# Side-chain requirements of a nanobody interface with integrase

The starting design is a 122-residue nanobody that has no reliably predicted position on its target, integrase. All structures and binding outcomes described here are computational predictions, and none comes from an experiment.

The target sequence, possibly a single domain of the protein, is: MAKSKMFLGHKNKTQWNVSLWINNDESLYRLAQDFIAANTNRNDAARHMMLFLEQTGQDKTPDGFKYSTTAIRAAMVGM

The starting nanobody is: QVQLQESGGGLVQPGGSLRLSCAASGYTVDYYMLNWVRQAPGEGREWVSGIYNSRGNTYYADSVKGRFTIARDNVKNTLYLLMDSLKSDDTAVYYCARVDIIRELNTLVQYWGQGTQVTVSS

This is the structural model for those sequences.
């Protein structure tokens, strides 16, 4: 099956960068897993992680891309 | 009522060490995280370290990995940040923050301390 055009396998640059950081930075990966464990579904886990990051002044990845609930949820797939 | 009070800040020379404490009181919930967040003059807040209450997982910003250690004493209800190999870049007000996950209301509730000043200067 041919894949539709994406940015490096992601819907856009923001989802690519957020997924890169969450899946490859030890602290962000563990944080995402903790939010998944503390919630009953991925949508709520992603929303609460987004609120946590915003409230603690971590609203962007180290590369300057804004987190969003949608991007965090996409990064959590498979966790 | 949840209250957080930081202490242990001060003036230290580069390469020195400090231990910050955050005394916590009030009710607890099933799922919460305790965090240290710092803010240098004229800058935004920078998350430093966190610990998740139920599993005890600890996590650190890259800027402090290997130098700082977060720990919790559940008997004393106190959060610690052990800071070693301090640099001038570590100068900031350090805040203790607790973030409660309230499943029943599908929301987060956040509590902050008043902060403690750490100054690293020769």
């Amino acid at each position: 099956m041919a894949k539709s055009k994406m940015f490096l396998g992601h819907k856009n640059k923001t989802q690519w960068n957020v997924s890169l950081w969450i899946n490859n930075d030890e602290s962000l990966y563990r944080l995402a897993q903790d939010f998944i464990a503390a919630n009953t579904n991925r949508n709520d886990a992603a929303r609460h992680m987004m609120l946590f990051l915003e409230q603690t002044g971590q609203d962007k990845t180290p590369d300057g891309f804004k987190y969003s609930t949608t991007a965090i949820r996409a990064a959590m797939v498979g966790m | 009522q949840v209250q957080l009070q930081e202490s242990g800040g001060g003036l230290v020379q580069p390469g020195g060490s400090l231990r910050l404490s955050c005394a916590a009181s009030g009710y607890t919930v099933d799922y919460y995280m305790l965090n240290w967040v710092r803010q240098a003059p004229g800058e935004g807040r920078e998350w430093v370290s966190g610990i998740y209450n139920s599993r005890g997982n600890t996590y650190y910003a890259d800027s402090v990995k290997g130098r700082f250690t977060i720990a919790r004493d559940n008997v004393k209800n106190t959060l610690y940040l052990l800071m070693d190999s301090l640099k001038s870049d570590d100068t900031a007000v350090y805040y203790c923050a607790r973030v409660d996950i309230i499943r029943e209301l599908n929301t987060l509730v956040q509590y902050w301390g008043q902060g403690t000043q750490v100054t690293v200067s020769s």

Residues are numbered sequentially along each chain, without an antibody numbering scheme. Each candidate is made from, and compared with, the working design, meaning the best sequence up to that point.

## 1. Position 57 in CDR2

Threonine in place of the binder's Asn57 leaves predicted binding about the same. Neither version settles convincingly on the target, so this exchange of small polar residues says little about the site. Asn57 is kept.

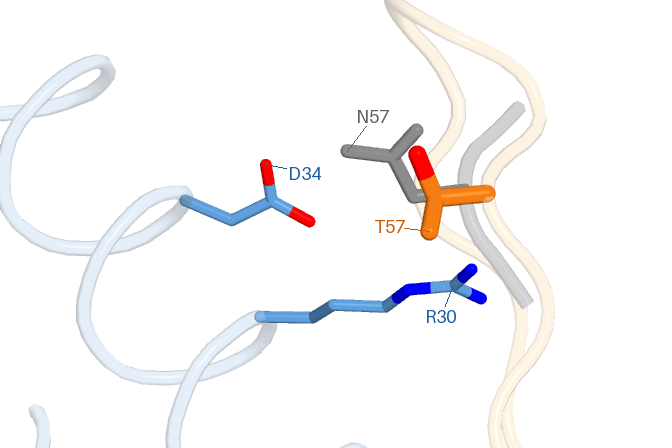
Threonine (orange, new) in place of Asn57 (gray, old), with target residues Arg30 and Asp34 in blue. The close-ups each come from a single predicted structure, whose polar contacts are dashed; the text follows the consensus of the predictions, so the two can differ.

## 2. Position 101 in CDR3

With tyrosine in place of the binder's Ile101, the candidate is inferior by the score. A branched aliphatic side chain gives way to a larger ring with a polar tip, but both placements are uncertain and no contact explains the decline. Ile101 stays.

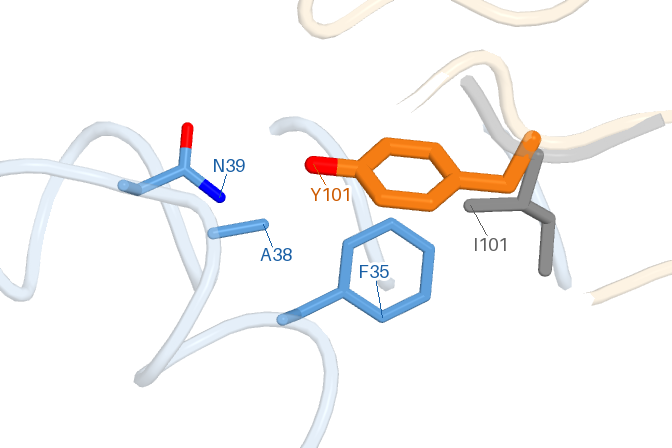
Tyrosine in place of Ile101 near target Phe35, Ala38 and Asn39, with the old binder laid onto the new pose.

## 3. Positions 33 and 103 in CDR1 and CDR3

Isoleucine in place of the binder's Met33, together with proline in place of Arg103, is predicted to improve binding. The nanobody now adopts a credible pose, with Ile33 against the target's Phe35 and Phe52 and Pro103 just grazing target Ala38 and Asn39. Isoleucine plausibly suits the aromatic patch, while proline may stiffen CDR3, but their contributions cannot be separated. Both mutations enter the working design.

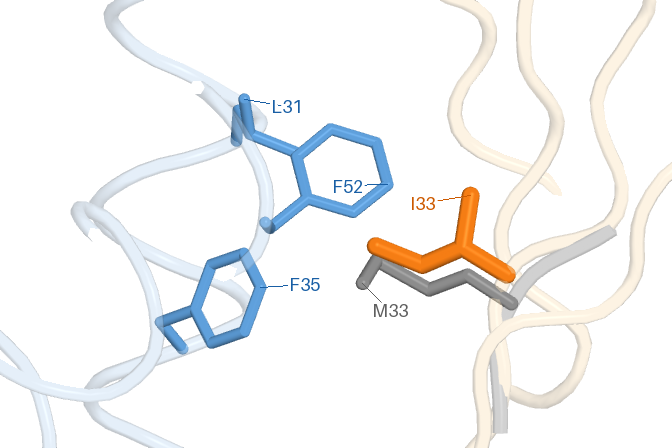
Isoleucine in place of Met33, with target Leu31, Phe35 and Phe52.

## 4. Position 55 in CDR2

Tyrosine in place of the binder's Arg55 is predicted to impair binding severely. The arginine only brushes target Asp34 and Ala37, yet with tyrosine the whole pose becomes uncertain. A rigid ring may not fit where a flexible chain can bend away. The mutation is dropped.

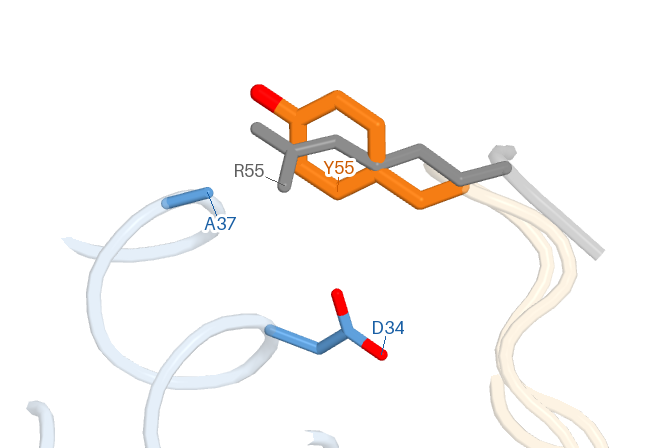
Tyrosine in place of Arg55 near target Asp34 and Ala37, with the variant laid onto the earlier design's pose.

## 5. Position 35 in CDR1

The candidate with methionine in place of the binder's Asn35 is far inferior by the score. Asparagine rests against the target's Phe52, whereas the methionine variant has no dependable placement. Although a hydrophobic residue seems a natural partner for that ring, the space may be too small for the longer chain. Asn35 remains.

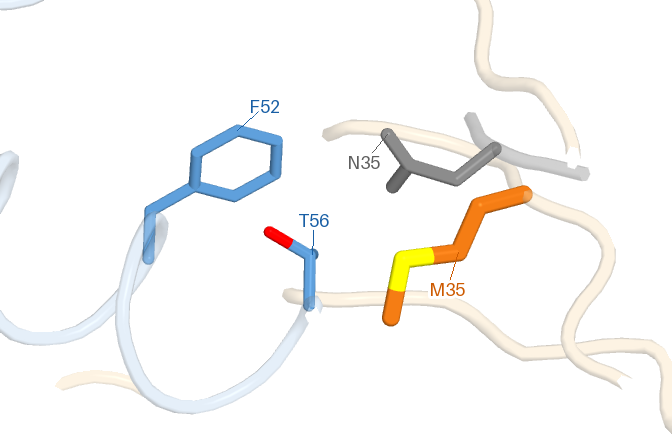
Methionine in place of Asn35, with target Phe52 and Thr56.

## 6. Positions 106 and 108 in CDR3

Histidine in place of the binder's Asn106 and threonine in place of Leu108 are together predicted to diminish binding sharply. In the working design, Asn106 hydrogen-bonds to target Arg47 and His48 through both backbone and side chain, and Leu108 lies against target His48, Leu51 and Phe52. The candidate loses its defined pose. Altered hydrogen-bond geometry, reduced hydrophobic surface or both could be responsible, and neither mutation is kept.

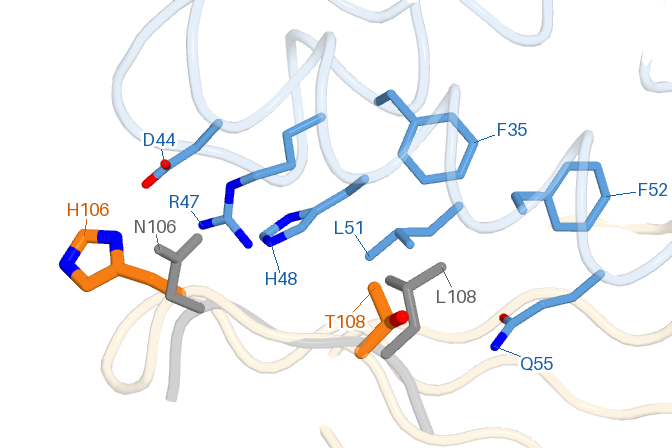
Histidine in place of Asn106 and threonine in place of Leu108, with target Phe35, Asp44, Arg47, His48, Leu51, Phe52 and Gln55.

## 7. Position 57 in CDR2

Arginine in place of the binder's Asn57 is predicted to impair binding. The asparagine sits against target Arg30 and Asp34 and hydrogen-bonds to the latter, while the arginine variant cannot be placed with confidence. Arginine could in principle pair with the aspartate, but its length and the like charge of target Arg30 may work against it. Asn57 is retained.

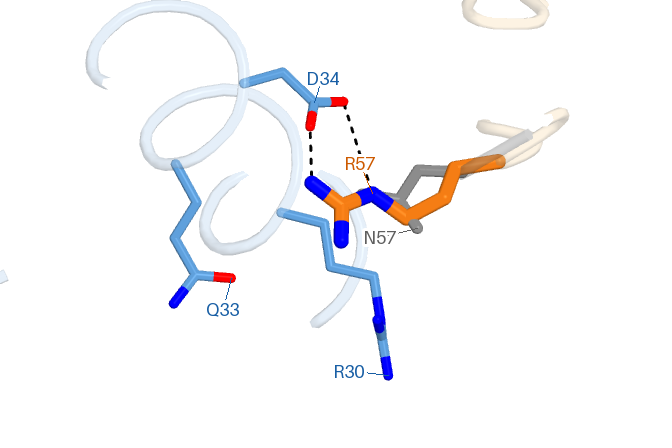
Arginine in place of Asn57, with target Arg30, Gln33 and Asp34.

## 8. Position 52 in CDR2

Phenylalanine in place of the binder's Tyr52 is predicted to boost binding greatly. Tyrosine contacts only target Asp34, whereas phenylalanine also reaches target Phe35 and Ala38. Removing the hydroxyl probably lets the ring settle onto this nonpolar part of the helix.

The wider interface shifts too. Binder Tyr59 gains hydrogen bonds to the backbone of target Arg30 and Leu31, and binder Ile101 meets target His48. In exchange, the binder's Arg45, Asn57 and Tyr60 lose contacts with target Gln55, Arg30 and Ser27, respectively. This candidate becomes the working design.

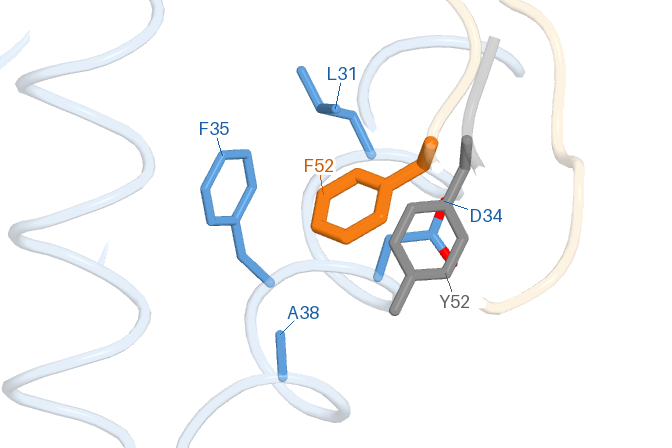
Phenylalanine in place of Tyr52, with target Leu31, Asp34, Phe35 and Ala38.

## 9. Position 59 in CDR2

Glutamine in place of the binder's Tyr59 is roughly equivalent by the score. Tyrosine lies along target Ser27, Arg30 and Leu31, hydrogen-bonding to the backbone of the last two and to Asp34. Glutamine still touches Leu31 and bonds to the Ser27 backbone instead, while binder Asn57 regains contact with target Arg30. The new arrangement seems to compensate for the old, but Tyr59 stays.

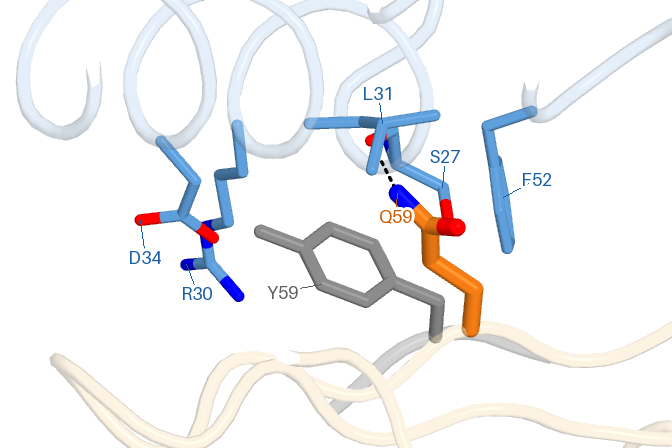
Glutamine in place of Tyr59, with target Ser27, Arg30, Leu31, Asp34 and Phe52.

## 10. Positions 33 and 59 in CDR1 and CDR2

Combining valine in place of the binder's Ile33 with phenylalanine in place of Tyr59 is predicted to diminish binding. The shorter valine touches target Phe52 but no longer Phe35. Phenylalanine preserves the packing of Tyr59 without its hydrogen bonds, and binder Ile101 parts from target His48. Either mutation could account for the decline, and neither is carried forward.

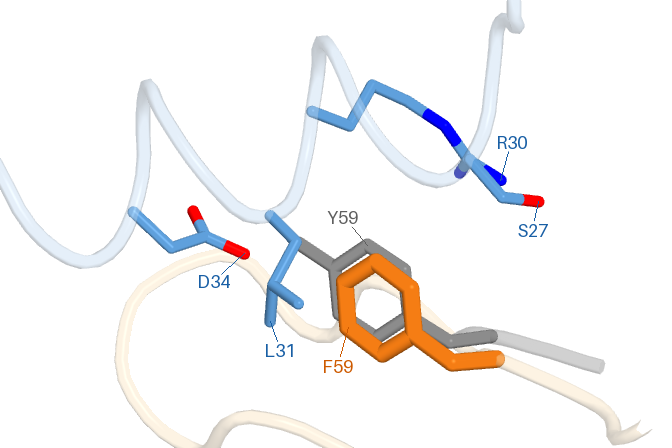
Phenylalanine in place of Tyr59, with target Ser27, Arg30, Leu31 and Asp34.

## 11. Position 52 in CDR2

Isoleucine in place of the binder's Phe52 gives a candidate that is far inferior by the score. It keeps contact with target Asp34 but loses Phe35 and Ala38, and the recent gains of binder Tyr59 and Ile101 disappear. New CDR3 contacts with target Ala38 and His48 do not make up the difference. Hydrophobicity alone appears insufficient without the ring's reach and flat shape, and phenylalanine remains.

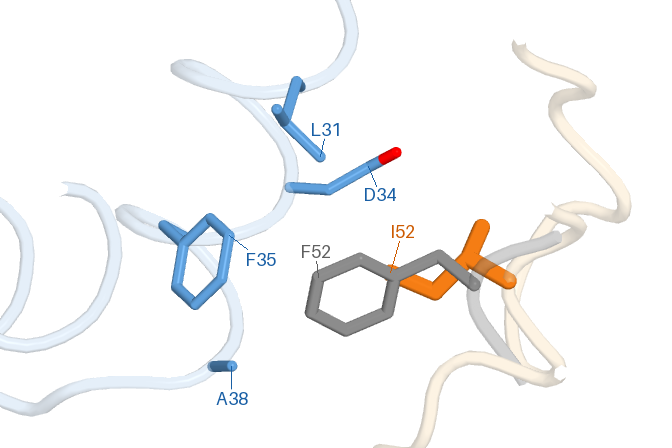
Isoleucine in place of binder Phe52, with target Leu31, Asp34, Phe35 and Ala38.

## 12. Positions 31 and 33 in CDR1

Tryptophan in place of the binder's Tyr31, with methionine in place of Ile33, is predicted to impair binding strongly. Tryptophan adds target Ala37 to the existing Ala38 contact, while methionine keeps target Phe52 but loses Phe35. Binder Phe52 leaves target Ala38, and binder Tyr59 and Asn106 lose some hydrogen bonding, although CDR3 gains other contacts. The lost Phe35 contact echoes the valine candidate, but neither comparison isolates position 33. Both mutations are set aside.

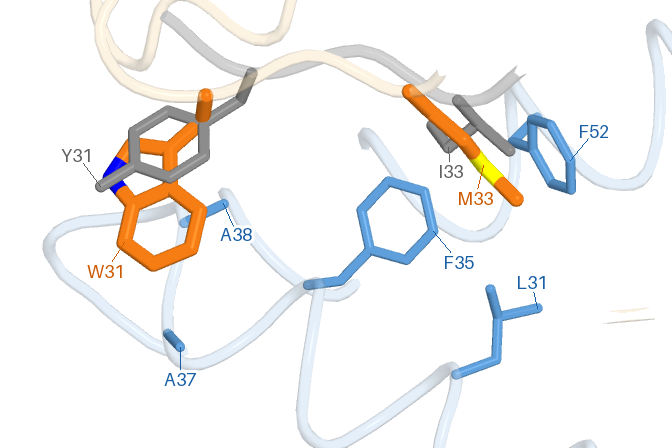
Tryptophan in place of Tyr31 and methionine in place of Ile33, with target Leu31, Phe35, Ala37, Ala38 and Phe52.

## 13. Positions 31 and 101 in CDR1 and CDR3

With glycine in place of the binder's Tyr31 and phenylalanine in place of Ile101, the design is greatly inferior by the score. Tyr31 covers target Ala38 and Ile101 meets target Phe35 and His48, but the candidate has no trustworthy pose. Glycine removes a side chain and may loosen CDR1, while phenylalanine may crowd its site. The working design is unchanged.

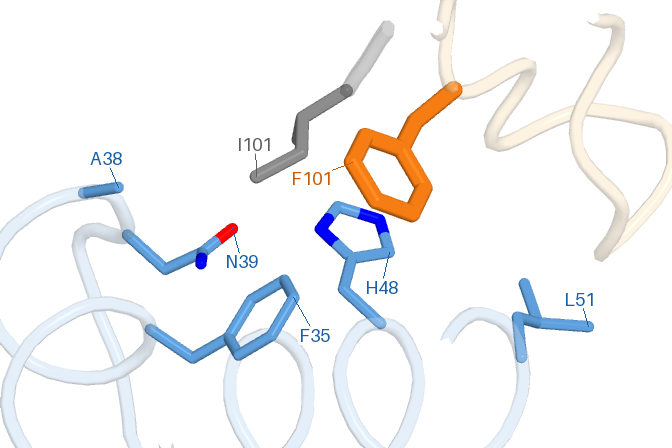
Phenylalanine in place of Ile101, with target Phe35, Ala38, Asn39, His48 and Leu51.

## 14. Positions 31 and 110 in CDR1 and CDR3

Phenylalanine in place of the binder's Tyr31 and proline in place of Gln110 make little difference to predicted binding. The ring still covers target Ala38, and proline touches target Gln55 without glutamine's hydrogen bond. Binder Arg55 gains a salt bridge to target Asp34, perhaps offsetting contacts lost by binder Tyr59, Ile101 and Leu108. The pair appears tolerated but is not adopted.

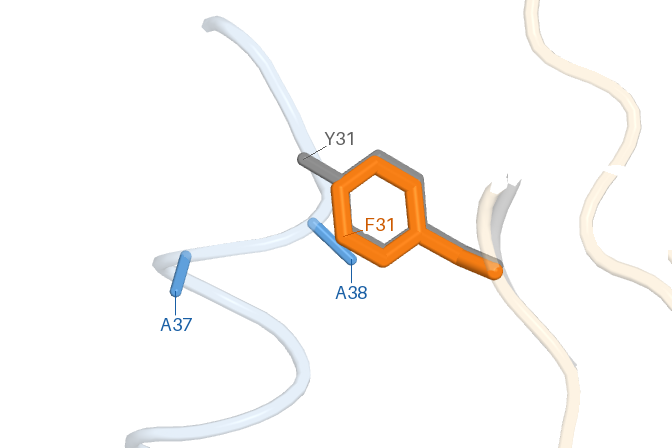
Phenylalanine in place of Tyr31, with target Ala37 and Ala38.

## 15. Position 55 in CDR2

Serine in place of the binder's Arg55 is superior by the score. Where arginine only skims target Gln33, Asp34 and Ala37, serine forms a hydrogen bond to Asp34. Taken with the tyrosine result, this suggests that a small donor suits the position better than a long or bulky one. Ser55 joins the working design.

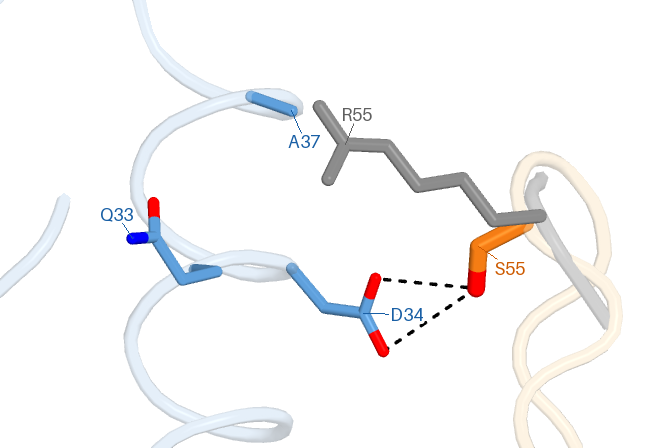
Serine in place of Arg55, with target Gln33, Asp34 and Ala37.

## 16. Position 52 in CDR2

Lysine in place of the binder's Phe52 is predicted to diminish binding greatly. It touches target Asp34 but misses Phe35, and no salt bridge appears. Binder Tyr59 loses its bonds to the target backbone and Ile101 leaves target His48, while other binder residues pick up target Ser27 and Arg30. A flexible, charged chain seems a poor substitute for ring packing, even beside an aspartate. Phenylalanine is kept.

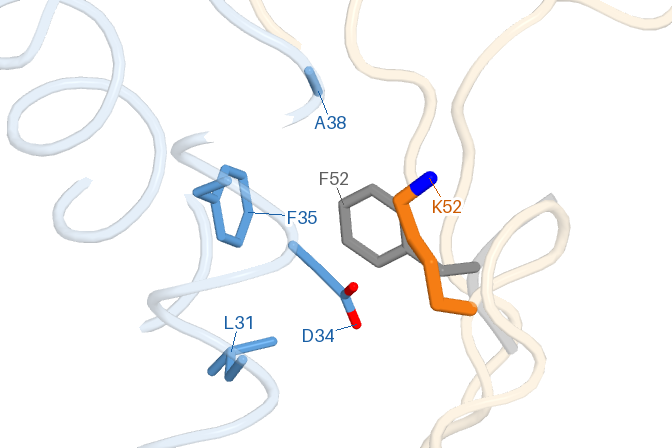
Lysine in place of binder Phe52, with target Leu31, Asp34, Phe35 and Ala38.

## 17. Positions 33 and 52 in CDR1 and CDR2

Leucine in place of the binder's Ile33, paired with proline in place of its Phe52, is inferior by the score. Leucine maintains contact with target Phe35 and Phe52, but proline reaches only target Asp34. Binder Tyr59 again loses its bonds to the target backbone, as binder Trp47, Asn57 and Tyr60 gain contacts. The missing ring is the likelier cause, although the pairing leaves this unproven. Neither mutation is retained.

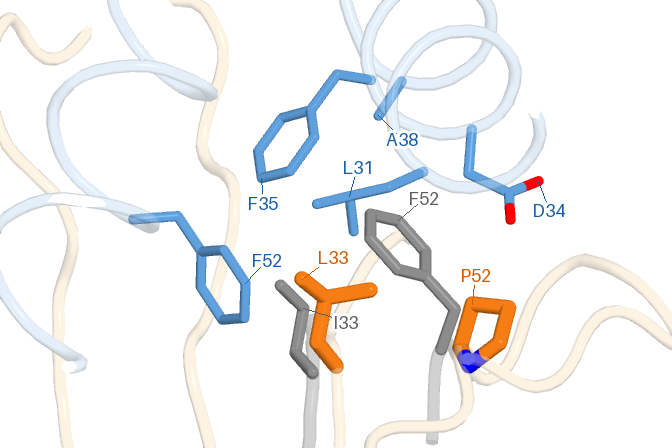
Leucine in place of Ile33 and proline in place of binder Phe52, with target Leu31, Asp34, Phe35, Ala38 and Phe52.

## The resulting design and what the target favors

The best design overall is candidate 15, which carries Ile33, Phe52, Ser55 and Pro103. It is far superior to the start by the score, and its interface is predicted with confidence.

Its sequence is: QVQLQESGGGLVQPGGSLRLSCAASGYTVDYYILNWVRQAPGEGREWVSGIFNSSGNTYYADSVKGRFTIARDNVKNTLYLLMDSLKSDDTAVYYCARVDIIPELNTLVQYWGQGTQVTVSS

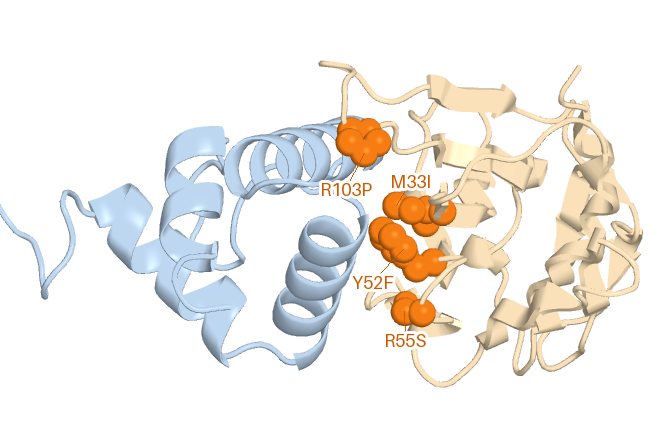
The final complex, with the target in pale blue, the binder in pale orange and side chains that differ from the start as orange spheres.

The predictions favor a closely fitted hydrophobic center on the target's helices. Binder Ile33 spans target Phe35 and Phe52, binder Ile101 covers target Phe35, Ala38 and His48, and binder Leu108 meets target His48, Leu51 and Phe52. The clearest preference is for phenylalanine at binder position 52, the only residue tried there that reaches target Phe35.

Around this center, the predictions favor neutral hydrogen-bonding groups. Binder Ser55, Asn57 and Tyr59 converge on target Asp34, with glutamine an acceptable alternative at 59. In CDR3, the Leu105 backbone bonds to target Arg47 and His48, Asn106 to target Arg47, and Gln110 to target Gln55. Further packing comes from binder Tyr31 over target Ala37 and Ala38, Pro103 on target Asn39, and framework Trp47 against target Thr56 and Gln58.

The predictions disfavor extra bulk at binder positions 35, 55 and 57, aromatic rings at 101, and adding a hydroxyl or losing the ring at 52. More tentatively, since the evidence comes from paired mutations, they favor leaving Asn106 and Leu108 intact and keeping a side chain at 33 that reaches both target phenylalanines.